Antibody Recognition of a Halobacteriales Transcriptional Regulator

A tyrosine projects from a helix of this Halobacteriales transcriptional regulator, surrounded by acidic and basic side chains. That helix and the neighbouring strands form the site addressed here by an antibody Fv. Nothing was measured experimentally: all structures and binding effects are computational predictions.

Target sequence, possibly a single domain of the protein: MAPDERDRDDETGQFTEEYPPDDFVAAIEADGGATGTKDVADAVGCSYELAYKKLRQMADDGTIDRRKVGNVNLWVVDDG

Starting heavy and light variable domains: VH: EVQLVESGGGLVQPGGSLRLSCAASGFTLKSYYISWVRQAPGKGLEWVASIDTYTGYTDYADSVKGRFTISADTSKNTAYLQMNSLRAEDTAVYYCAREDIDDITLLLWGQGTLVTVSS VL: DIQMTQSPSSLSASVGDRVTITCRASQDIYEVLAWYQQKPGKAPKLLIYSTSKLESGVPSRFSGSGSGTDFTLTISSLQPEDFATYYCQQFLDDTWTFGQGTKVEIK

Here is the predicted structure of the unmutated complex.
């Protein structure tokens, strides 16, 4: 049996802090305050999958907003 | 034991309505995407709808938009699929499935509930 | 919508054969591809996630490869219990799109 290669926190669903949220906010701000998941991933230097999960968590906690343009997510930082 | 259990399937006439339930046990539903995936007899898998159980954010396949509504009641640890204006092509086994928050796969599946839309 | 096209739609093979199933996406889906196995009367079972990573408990004869738009599931030595239908699946922007499936029959 292959070893379990997943390490998940299924009870809380929280991400590790390897990629801090401030890096994602900075990536969105650098792209004019709204950007797609792929562009955030490229700017942060992580996979699409990791960026999506992190951005979703940040939108869930109110750090950023999620908008849809057609079927595409745009992640948005408010200018206050 | 971690599981999802679907219920509420049955026989219904075209134009009718039905509500499916997806009860979670062994884990708390909140903070997961829950999806409904259907399979018509002898056919492949078709994603139907998903809900972010934390925010209530939803998305739907084009084939069901305006007719189906996905929802969740985290206090009852249950997701729902309200199906209105049913058509013969909605006949399928309906599965609910849970994604993992750290990975975008459908890891945990229920055993399915059959919906038959027939005169 | 992203279309996922599997090839072949069905195949027959002998125990011990190497079986290859391909999946093509209509646009770049990066590494976000999973493979599922479904046996008659059962719910689908996750085999491979993130293109090439085996789910716990999946036999090592299963492997996945590919990137971008072209992906492959390989069974290196087909076993009788591998009779099933196999589905690829992508996820971008909150939707799961499945391929149409590949039915594998044992001669």
């Amino acid at each position: 049996m292959a070893p379990d290669e997943r390490d998940r926190d299924d009870e809380t669903g929280q991400f590790t802090e390897e990629y801090p949220p401030d890096d994602f906010v900075a990536a969105i701000e650098a792209d004019g305050g709204a950007t797609g998941t792929k562009d955030v991933a490229d700017a942060v230097g992580c996979s699409y999958e990791l960026a999506y999960k992190k951005l979703r968590q940040m939108a869930d906690d109110g750090t950023i907003d999620r908008r849809k343009v057609g079927n595409v997510n745009l992640w948005v930082v408010d200018d206050g | 034991e971690v599981q999802l259990v679907e219920s509420g399937g049955g026989l219904v006439q075209p134009g009718g309505s039905l509500r499916l339930s997806c009860a979670a046990s062994g884990f708390t539903l909140k903070s997961y995407y829950i999806s409904w995936v259907r399979q018509a007899p002898g056919k492949g898998l078709e994603w139907v709808a998903s809900i972010d159980t934390y925010t209530g954010y939803t998305d739907y396949a084009d084939s069901v938009k305006g007719r189906f509504t996905i929802s969740a009641d985290t206090s009852k640890n249950t997701a729902y699929l309200q199906m209105n204006s049913l058509r013969a092509e909605d006949t399928a086994v309906y599965y609910c499935a849970r994604e993992d928050i750290d990975d975008i796969t459908l890891l945990l599946w229920g055993q399915g509930t059959l919906v038959t839309v027939s005169s | 919508d992203i279309q996922m096209t599997q090839s072949p739609s069905s195949l027959s093979a002998s125990v011990g054969d190497r079986v290859t199933i391909t999946c093509r996406a209509s646009q770049d889906i990066y590494e976000v591809l999973a493979w599922y196995q479904q046996k008659p009367g059962k719910a689908p079972k996750l085999l491979i996630y993130s293109t090439s990573k085996l789910e716990s408990g999946v036999p090592s004869r299963f492997s996945g490869s590919g990137s971008g738009t072209d992906f492959t599931l390989t069974i290196s030595s087909l076993q009788p219990e591998d009779f099933a239908t196999y589905y690829c699946q992508q996820f971008l922007d909150d939707t799961w799109t499945f391929g149409q499936g590949t039915k594998v029959e044992i001669k």

Numbering is sequential along each chain and follows no antibody scheme. Binder residues are marked heavy or light.

The central tyrosine is target Tyr52, which shares its helical surface with Tyr48, Glu49, Lys53, Arg56 and Asp60. Target Arg66, Lys68 and Asn73 lie on the adjacent strands. In the starting design, the light chain covers target Tyr48 and reaches the strands, heavy CDR-H3 lies against target Glu49 and Lys53, and heavy CDR-H2 faces target Asp60. Each variant is made from the running best, initially this design, and compared with it.

1. What heavy Lys30→Ser/Asp102→Gly does is sharply reduce predicted binding. Heavy Lys30, in CDR-H1, has no stable contact, while heavy Asp102, in CDR-H3, only grazes the target, including Glu49 and Lys53. The variant has no reliable pose. Glycine may loosen the loop, but such faint contacts do not explain the loss, and the pair is discarded.

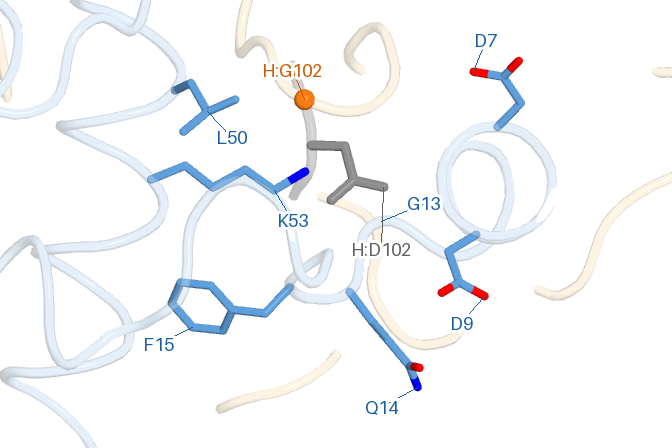
Heavy Asp102→Gly near target Gln14, Phe15 and Lys53, with the old side chain gray, the new one orange and target residues blue. Here and below, any dashes link polar atoms that lie close in one sampled model; the text follows the consensus of the predictions, so the two can differ.

2. Judged against the running best, the heavy Thr53→Pro variant has a predicted hold that is neither firmer nor looser. This CDR-H2 position makes no lasting contact with either side chain. The pose shifts and heavy Ile104 stops packing against target Lys53, so proline appears tolerated but is not retained.

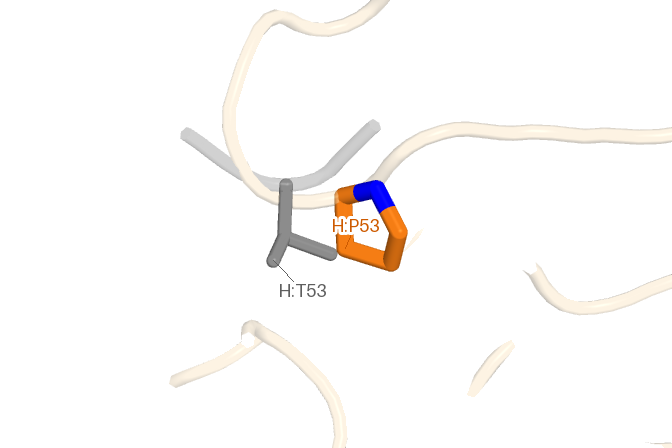
Heavy Thr53→Pro, with no target residue close enough to be drawn.

3. The model output for light Tyr30→Asn/Ser50→Phe is severely impaired binding. Light Tyr30 in CDR-L1 originally rests against target Lys38 and Tyr48, and light Ser50 in CDR-L2 hydrogen-bonds to target Glu49. Asparagine lacks the broad ring of the first, and phenylalanine the hydroxyl of the second. Either could account for the absence of a dependable pose, and neither is kept.

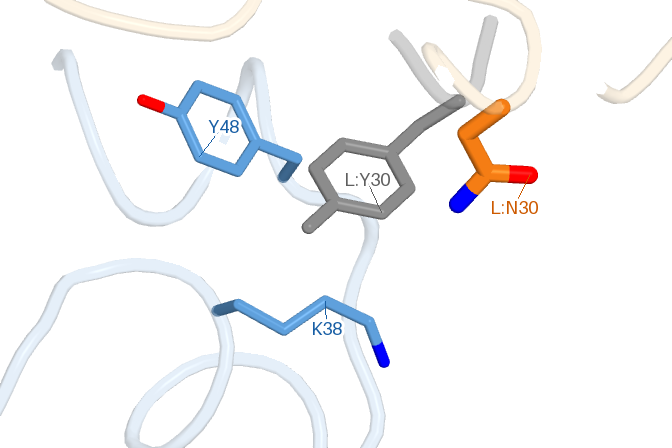
Light Tyr30→Asn beside target Lys38 and Tyr48, with the variant superposed on the earlier pose.

4. The mutation light Asp94→Tyr brings a decline in predicted binding. From CDR-L3, the aspartate hydrogen-bonds to target Tyr52 and Asn73, packs against that tyrosine, and forms salt bridges with target Arg66 and Lys68. The variant cannot be placed with confidence and is rejected. A compact carboxylate probably suits this basic, polar patch better than a large neutral ring.

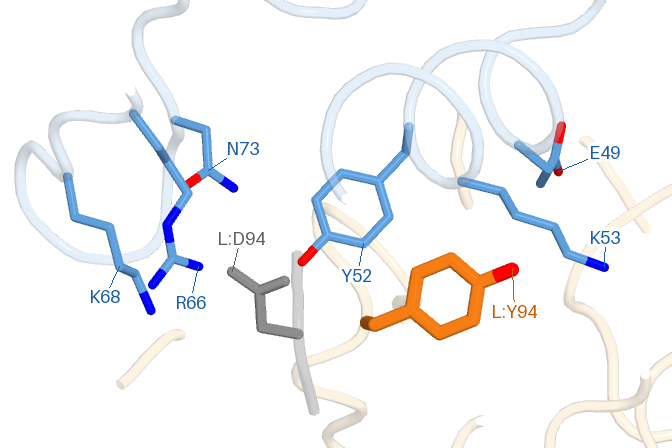
Light Asp94→Tyr among target Tyr52, Arg66, Lys68 and Asn73.

5. Were the binder to take on heavy Ile104→Leu, the expected result would be a loss of binding. The isoleucine in CDR-H3 lies against target Glu49, Tyr52 and Lys53, whereas the leucine variant finds no convincing pose. Since these side chains are isomers, the difference presumably lies in shape, with branching next to the backbone better suited to the helix surface. Isoleucine stays.

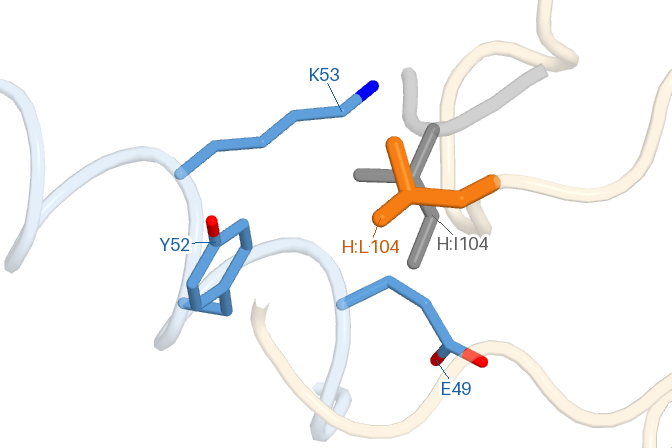
Heavy Ile104→Leu beside target Glu49, Tyr52 and Lys53.

6. The effect of light Ser50→Leu is to reduce predicted binding greatly. Leucine cannot reproduce the serine's hydrogen bond to target Glu49, and no reliable pose emerges. Together with the phenylalanine of variant 3, this suggests that hydrophobic bulk is poorly accommodated beside that carboxylate. Serine is retained.

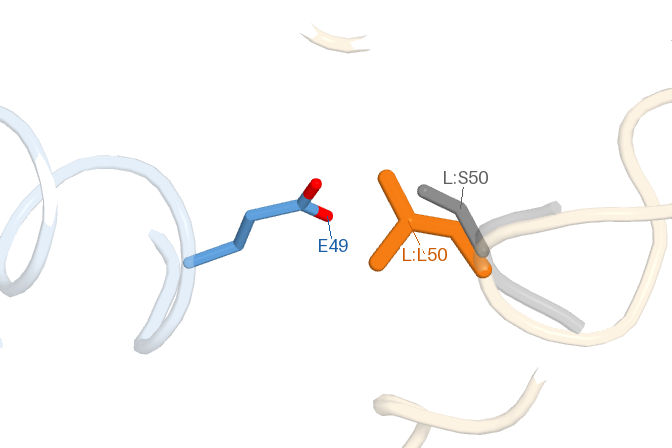
Light Ser50→Leu beside target Glu49, with the variant superposed on the earlier pose.

7. Relative to the running best, the heavy Tyr33→Asn variant has a looser modelled hold. The CDR-H1 tyrosine hydrogen-bonds to target Tyr52 and lies along target Arg56. With asparagine the pose is uncertain, perhaps because the shorter side chain cannot reach the helix. The mutation is dropped.

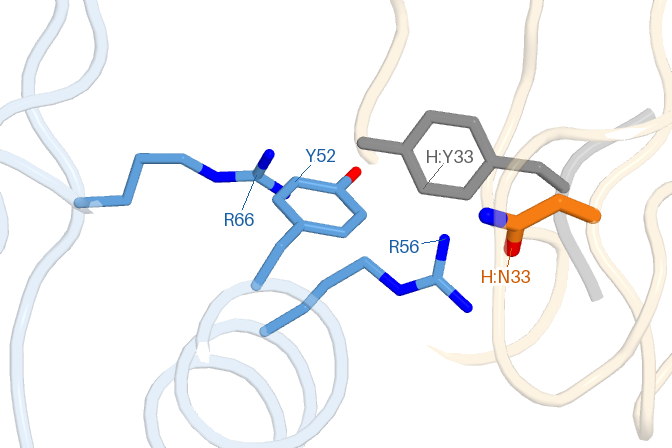
Heavy Tyr33→Asn near target Tyr52, Arg56 and Arg66, with the variant superposed on the earlier pose.

8. For heavy Asp103→Thr/light Phe91→Asn, the model returns improved binding. Heavy Asp103 hydrogen-bonds to target Lys53 through its backbone but presses its charge against target Glu49; threonine has no persistent contact. Light Phe91 packs against target Tyr52, which asparagine merely brushes. As the pose shifts, heavy Ile101 settles against target Tyr52 and Arg56. The backbone hydrogen bonding to target Lys53 passes from heavy Asp100 and Ile101 to heavy Asp102, and heavy Glu99 loses its salt bridge to that lysine. Relief of repulsion is a plausible cause, although the mutations are not separated. This variant becomes the running best.

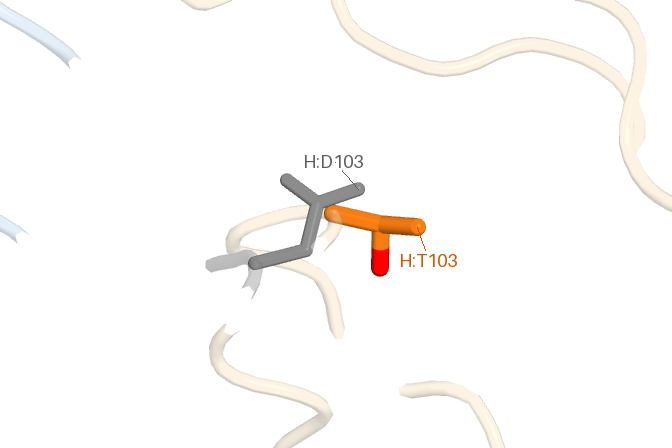
Heavy Asp103→Thr, with the earlier binder superposed on the variant's pose and no target residue in range.

9. The binder receives light Glu31→Asp/Thr95→Pro, and the computed outcome is a steep decline in binding. In CDR-L1, light Glu31 packs against target Glu49 despite their like charges; aspartate keeps the repulsion without the packing. Proline gives up the contact of light Thr95 with target Asn71 and may constrain CDR-L3. The binder adopts a different pose, for which either mutation could be responsible, and both are discarded.

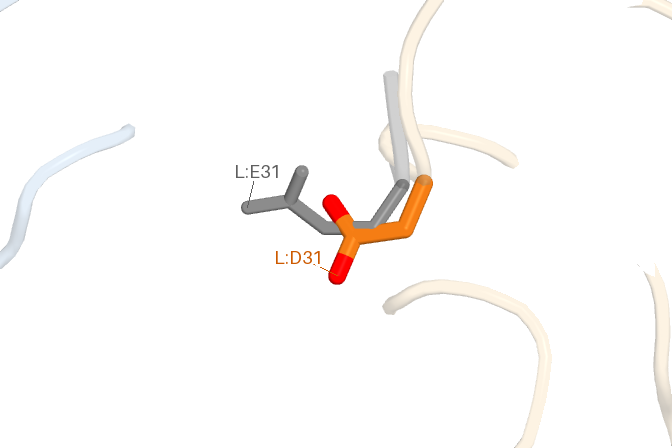
Light Glu31→Asp, with the earlier binder superposed on the variant's pose and no target residue in range.

10. If the binder carried heavy Asp59→Leu/light Tyr30→Phe, it would be predicted to bind less well. Light Phe30 preserves the packing against target Lys38 and Tyr48, but heavy Leu59, in CDR-H2, loses the salt bridge to target Lys68 and replaces it with nothing. The pose shifts, and heavy Asp102 and Ile104 lose their contacts with target Lys53. The missing salt bridge is the likelier cause, though it is not tested alone. Neither mutation is kept.

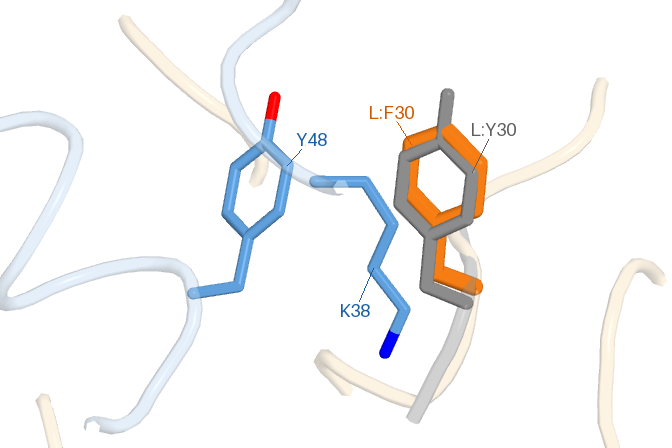
Light Tyr30→Phe beside target Lys38 and Tyr48, with the earlier binder superposed on the variant's pose.

11. What heavy Asp52→Ser does is strengthen predicted binding. The CDR-H2 aspartate sits close to the like-charged target Asp60, which serine touches only lightly. Heavy Tyr33 now packs against and hydrogen-bonds to target Asp60, and light Asp94 gains a salt bridge with target Arg56, while heavy Ile101 leaves target Tyr52. Removing the repulsion apparently lets neighbouring residues engage the helix. This variant is the new running best.

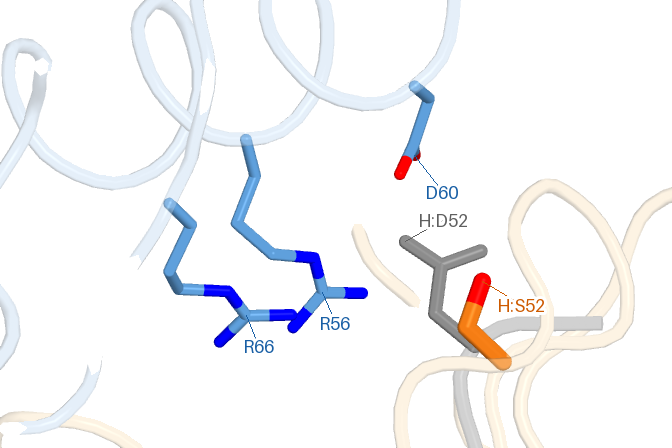
Heavy Asp52→Ser near target Arg56, Asp60 and Arg66.

12. Compared with the running best, the heavy Ser52→Asp/light Glu31→Asp variant has a much looser predicted hold. Negative charge returns beside target Asp60, and heavy Tyr33 loses contact with that residue. Light Asp31 remains near the charge of target Glu49 but lacks the glutamate's packing and its hydrogen bond to that residue's backbone. The result agrees with variants 9 and 11, although the share of each mutation is unknown. Both are rejected.

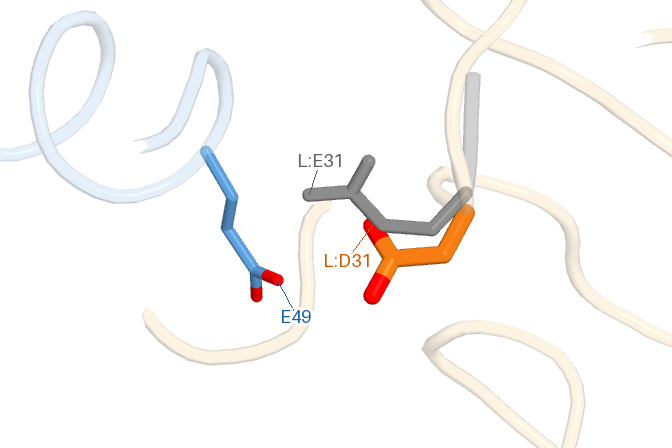
Light Glu31→Asp beside target Glu49, with the earlier binder superposed on the variant's pose.

13. The model output for heavy Tyr33→Arg/light Leu92→Ile is improved binding. Arginine keeps the packing against target Arg56, but forfeits hydrogen bonds to target Asp60 and Arg66 and brings positive charge near both target arginines. Light Ile92 packs against target Tyr48 as leucine did. Elsewhere, heavy Tyr57 gains hydrogen bonds to target Asp65 and the Arg66 backbone, and the heavy Thr58 backbone also bonds to target Arg66, while light Asp93 loses hydrogen bonds to target Thr37 and Tyr48. The mutated residues' own contacts do not explain the gain, which may come from closer engagement of the strand by CDR-H2. The pair enters the running best.

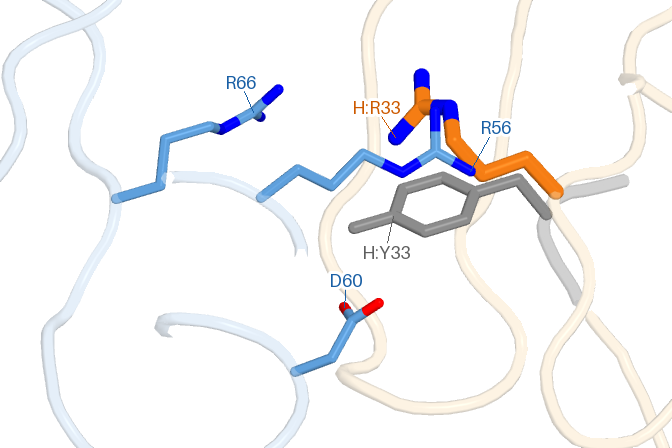
Heavy Tyr33→Arg near target Arg56, Asp60 and Arg66.

14. The mutation light Thr51→Ala produces essentially no change in predicted binding. Neither residue at this CDR-L2 position engages the target consistently. Heavy Ile101 loses its packing against target Lys53, and light Glu31 withdraws from target Glu49, without evident net cost. The running best stands.

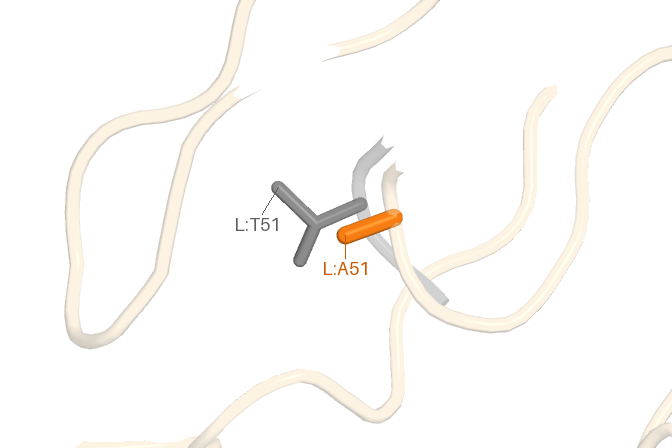
Light Thr51→Ala, with no target residue close enough to be drawn.

15. Were the binder to acquire heavy Thr105→Ser/light Val32→Leu, its binding would be expected to stay about the same. Heavy position 105 has no stable contact before or after. In CDR-L1, light Leu32 covers target Tyr48 and Glu49 just as valine does, while heavy Ile101 loses its packing against target Lys53. The pair is not adopted.

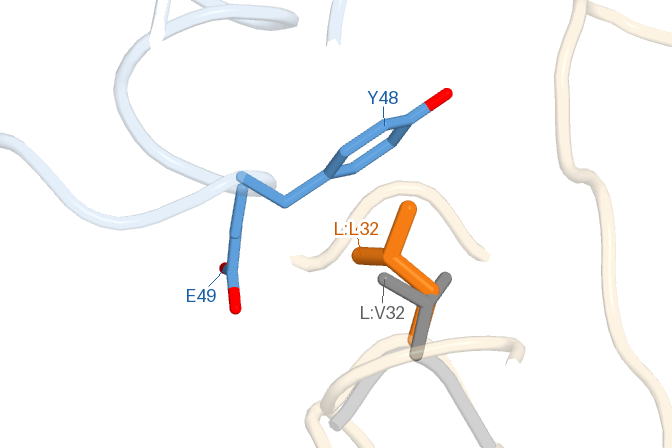
Light Val32→Leu beside target Tyr48 and Glu49.

16. What light Val32→Leu/Glu55→Gln does is leave predicted binding much as it was. Leucine here extends the packing from target Tyr48 and Glu49 to Tyr52, but heavy Ile101 again parts from target Lys53, possibly offsetting it. Light position 55 makes no sustained contact as glutamate or glutamine. Neither mutation is carried forward.

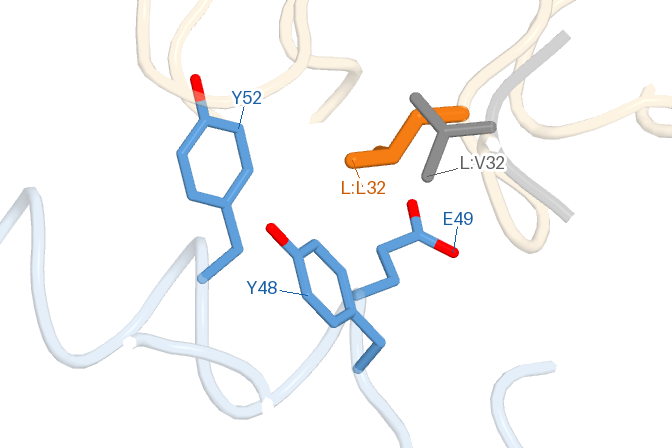
Light Val32→Leu beside target Tyr48, Glu49 and Tyr52.

17. Judged against the running best, the heavy Lys30→Ser/Asp102→Gly variant now has a modelled hold of similar strength. Heavy position 30 remains out of contact, and heavy Gly102 keeps the backbone hydrogen bond to target Lys53 while adding one to target Asp7. Heavy Arg33 gains a salt bridge and heavy Ser52 a hydrogen bond with target Asp60. However, heavy Thr58 releases target Arg66, and heavy Ile101 moves from target Lys53 and Arg56 to Gln57. The pair is not kept, but the contrast with variant 1 indicates that its effect depends on the surrounding sequence.

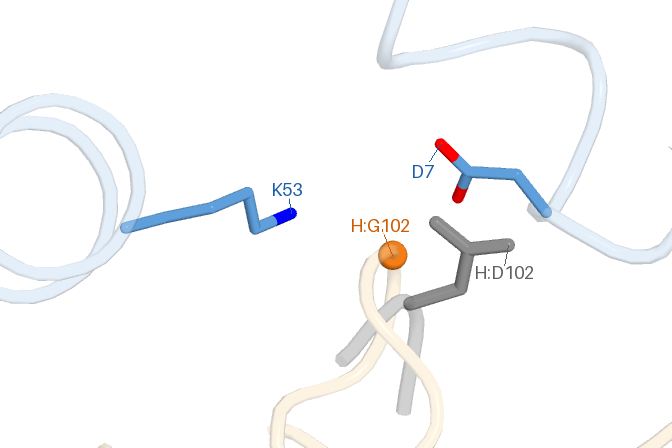
Heavy Asp102→Gly near target Asp7 and Lys53.

18. For light Val32→Leu alone, the model reports effectively unaltered binding. Leucine packs against the same target residues as valine, Tyr48 and Glu49, and heavy Ile101 once more loses contact with target Lys53. Either aliphatic side chain seems adequate, and valine remains.

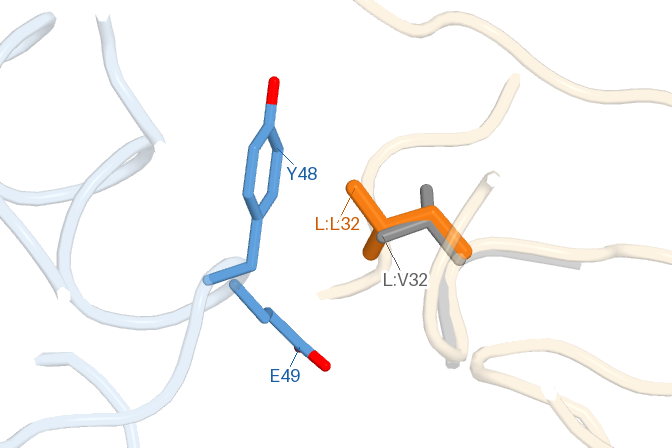
Light Val32→Leu next to target Tyr48 and Glu49.

The best design overall is variant 13, which carries heavy Tyr33→Arg/Asp52→Ser/Asp103→Thr and light Phe91→Asn/Leu92→Ile. It is predicted to bind far better than the starting design, with a confidently modelled interface.

Final sequences: VH: EVQLVESGGGLVQPGGSLRLSCAASGFTLKSYRISWVRQAPGKGLEWVASISTYTGYTDYADSVKGRFTISADTSKNTAYLQMNSLRAEDTAVYYCAREDIDTITLLLWGQGTLVTVSS VL: DIQMTQSPSSLSASVGDRVTITCRASQDIYEVLAWYQQKPGKAPKLLIYSTSKLESGVPSRFSGSGSGTDFTLTISSLQPEDFATYYCQQNIDDTWTFGQGTKVEIK

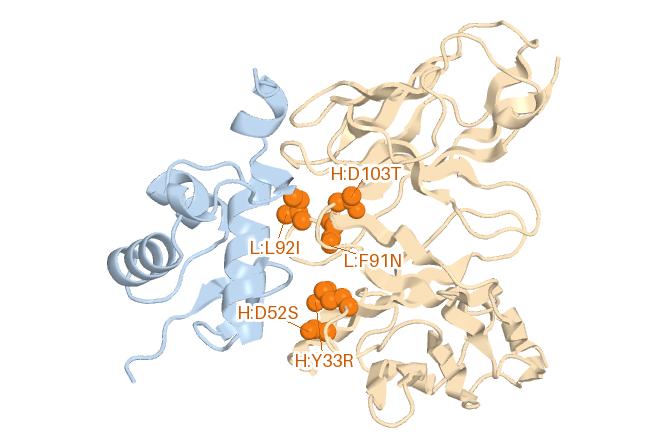
The final complex, with the target pale blue, the binder pale orange and side chains that differ from the start as orange spheres.

On the target helix, the predictions favor close packing: isoleucine rather than leucine at heavy 104 against target Glu49, Tyr52 and Lys53, and a small hydroxyl side chain at light 50 for target Glu49. Heavy 33 appears to need length to reach target Arg56, which tyrosine and arginine supply. Target Tyr48 is covered by an aromatic ring at light 30 and aliphatic residues at light 32 and 92, with some latitude in their shape.

The target's basic residues call for carboxylates. The best support is for light Asp94, which meets target Arg66 while hydrogen-bonding to Tyr52 and Asn73. Heavy Asp59 pairs with target Arg66 and Lys68, and heavy Glu99 with target Arg56. Heavy Tyr57 and Thr58 and light Asp93 add hydrogen bonds along the strands.

Near the target's acidic residues, the predictions favor small neutral side chains, clearly at heavy 52 opposite target Asp60 and probably at heavy 103 near target Glu49. Light Glu31 is tolerated despite its charge, whereas aspartate there appears only in variants with much weaker predicted binding. The features to avoid are short acidic side chains facing target carboxylates, hydrophobic bulk at light 50, and loss of the negative charge that faces the basic strand.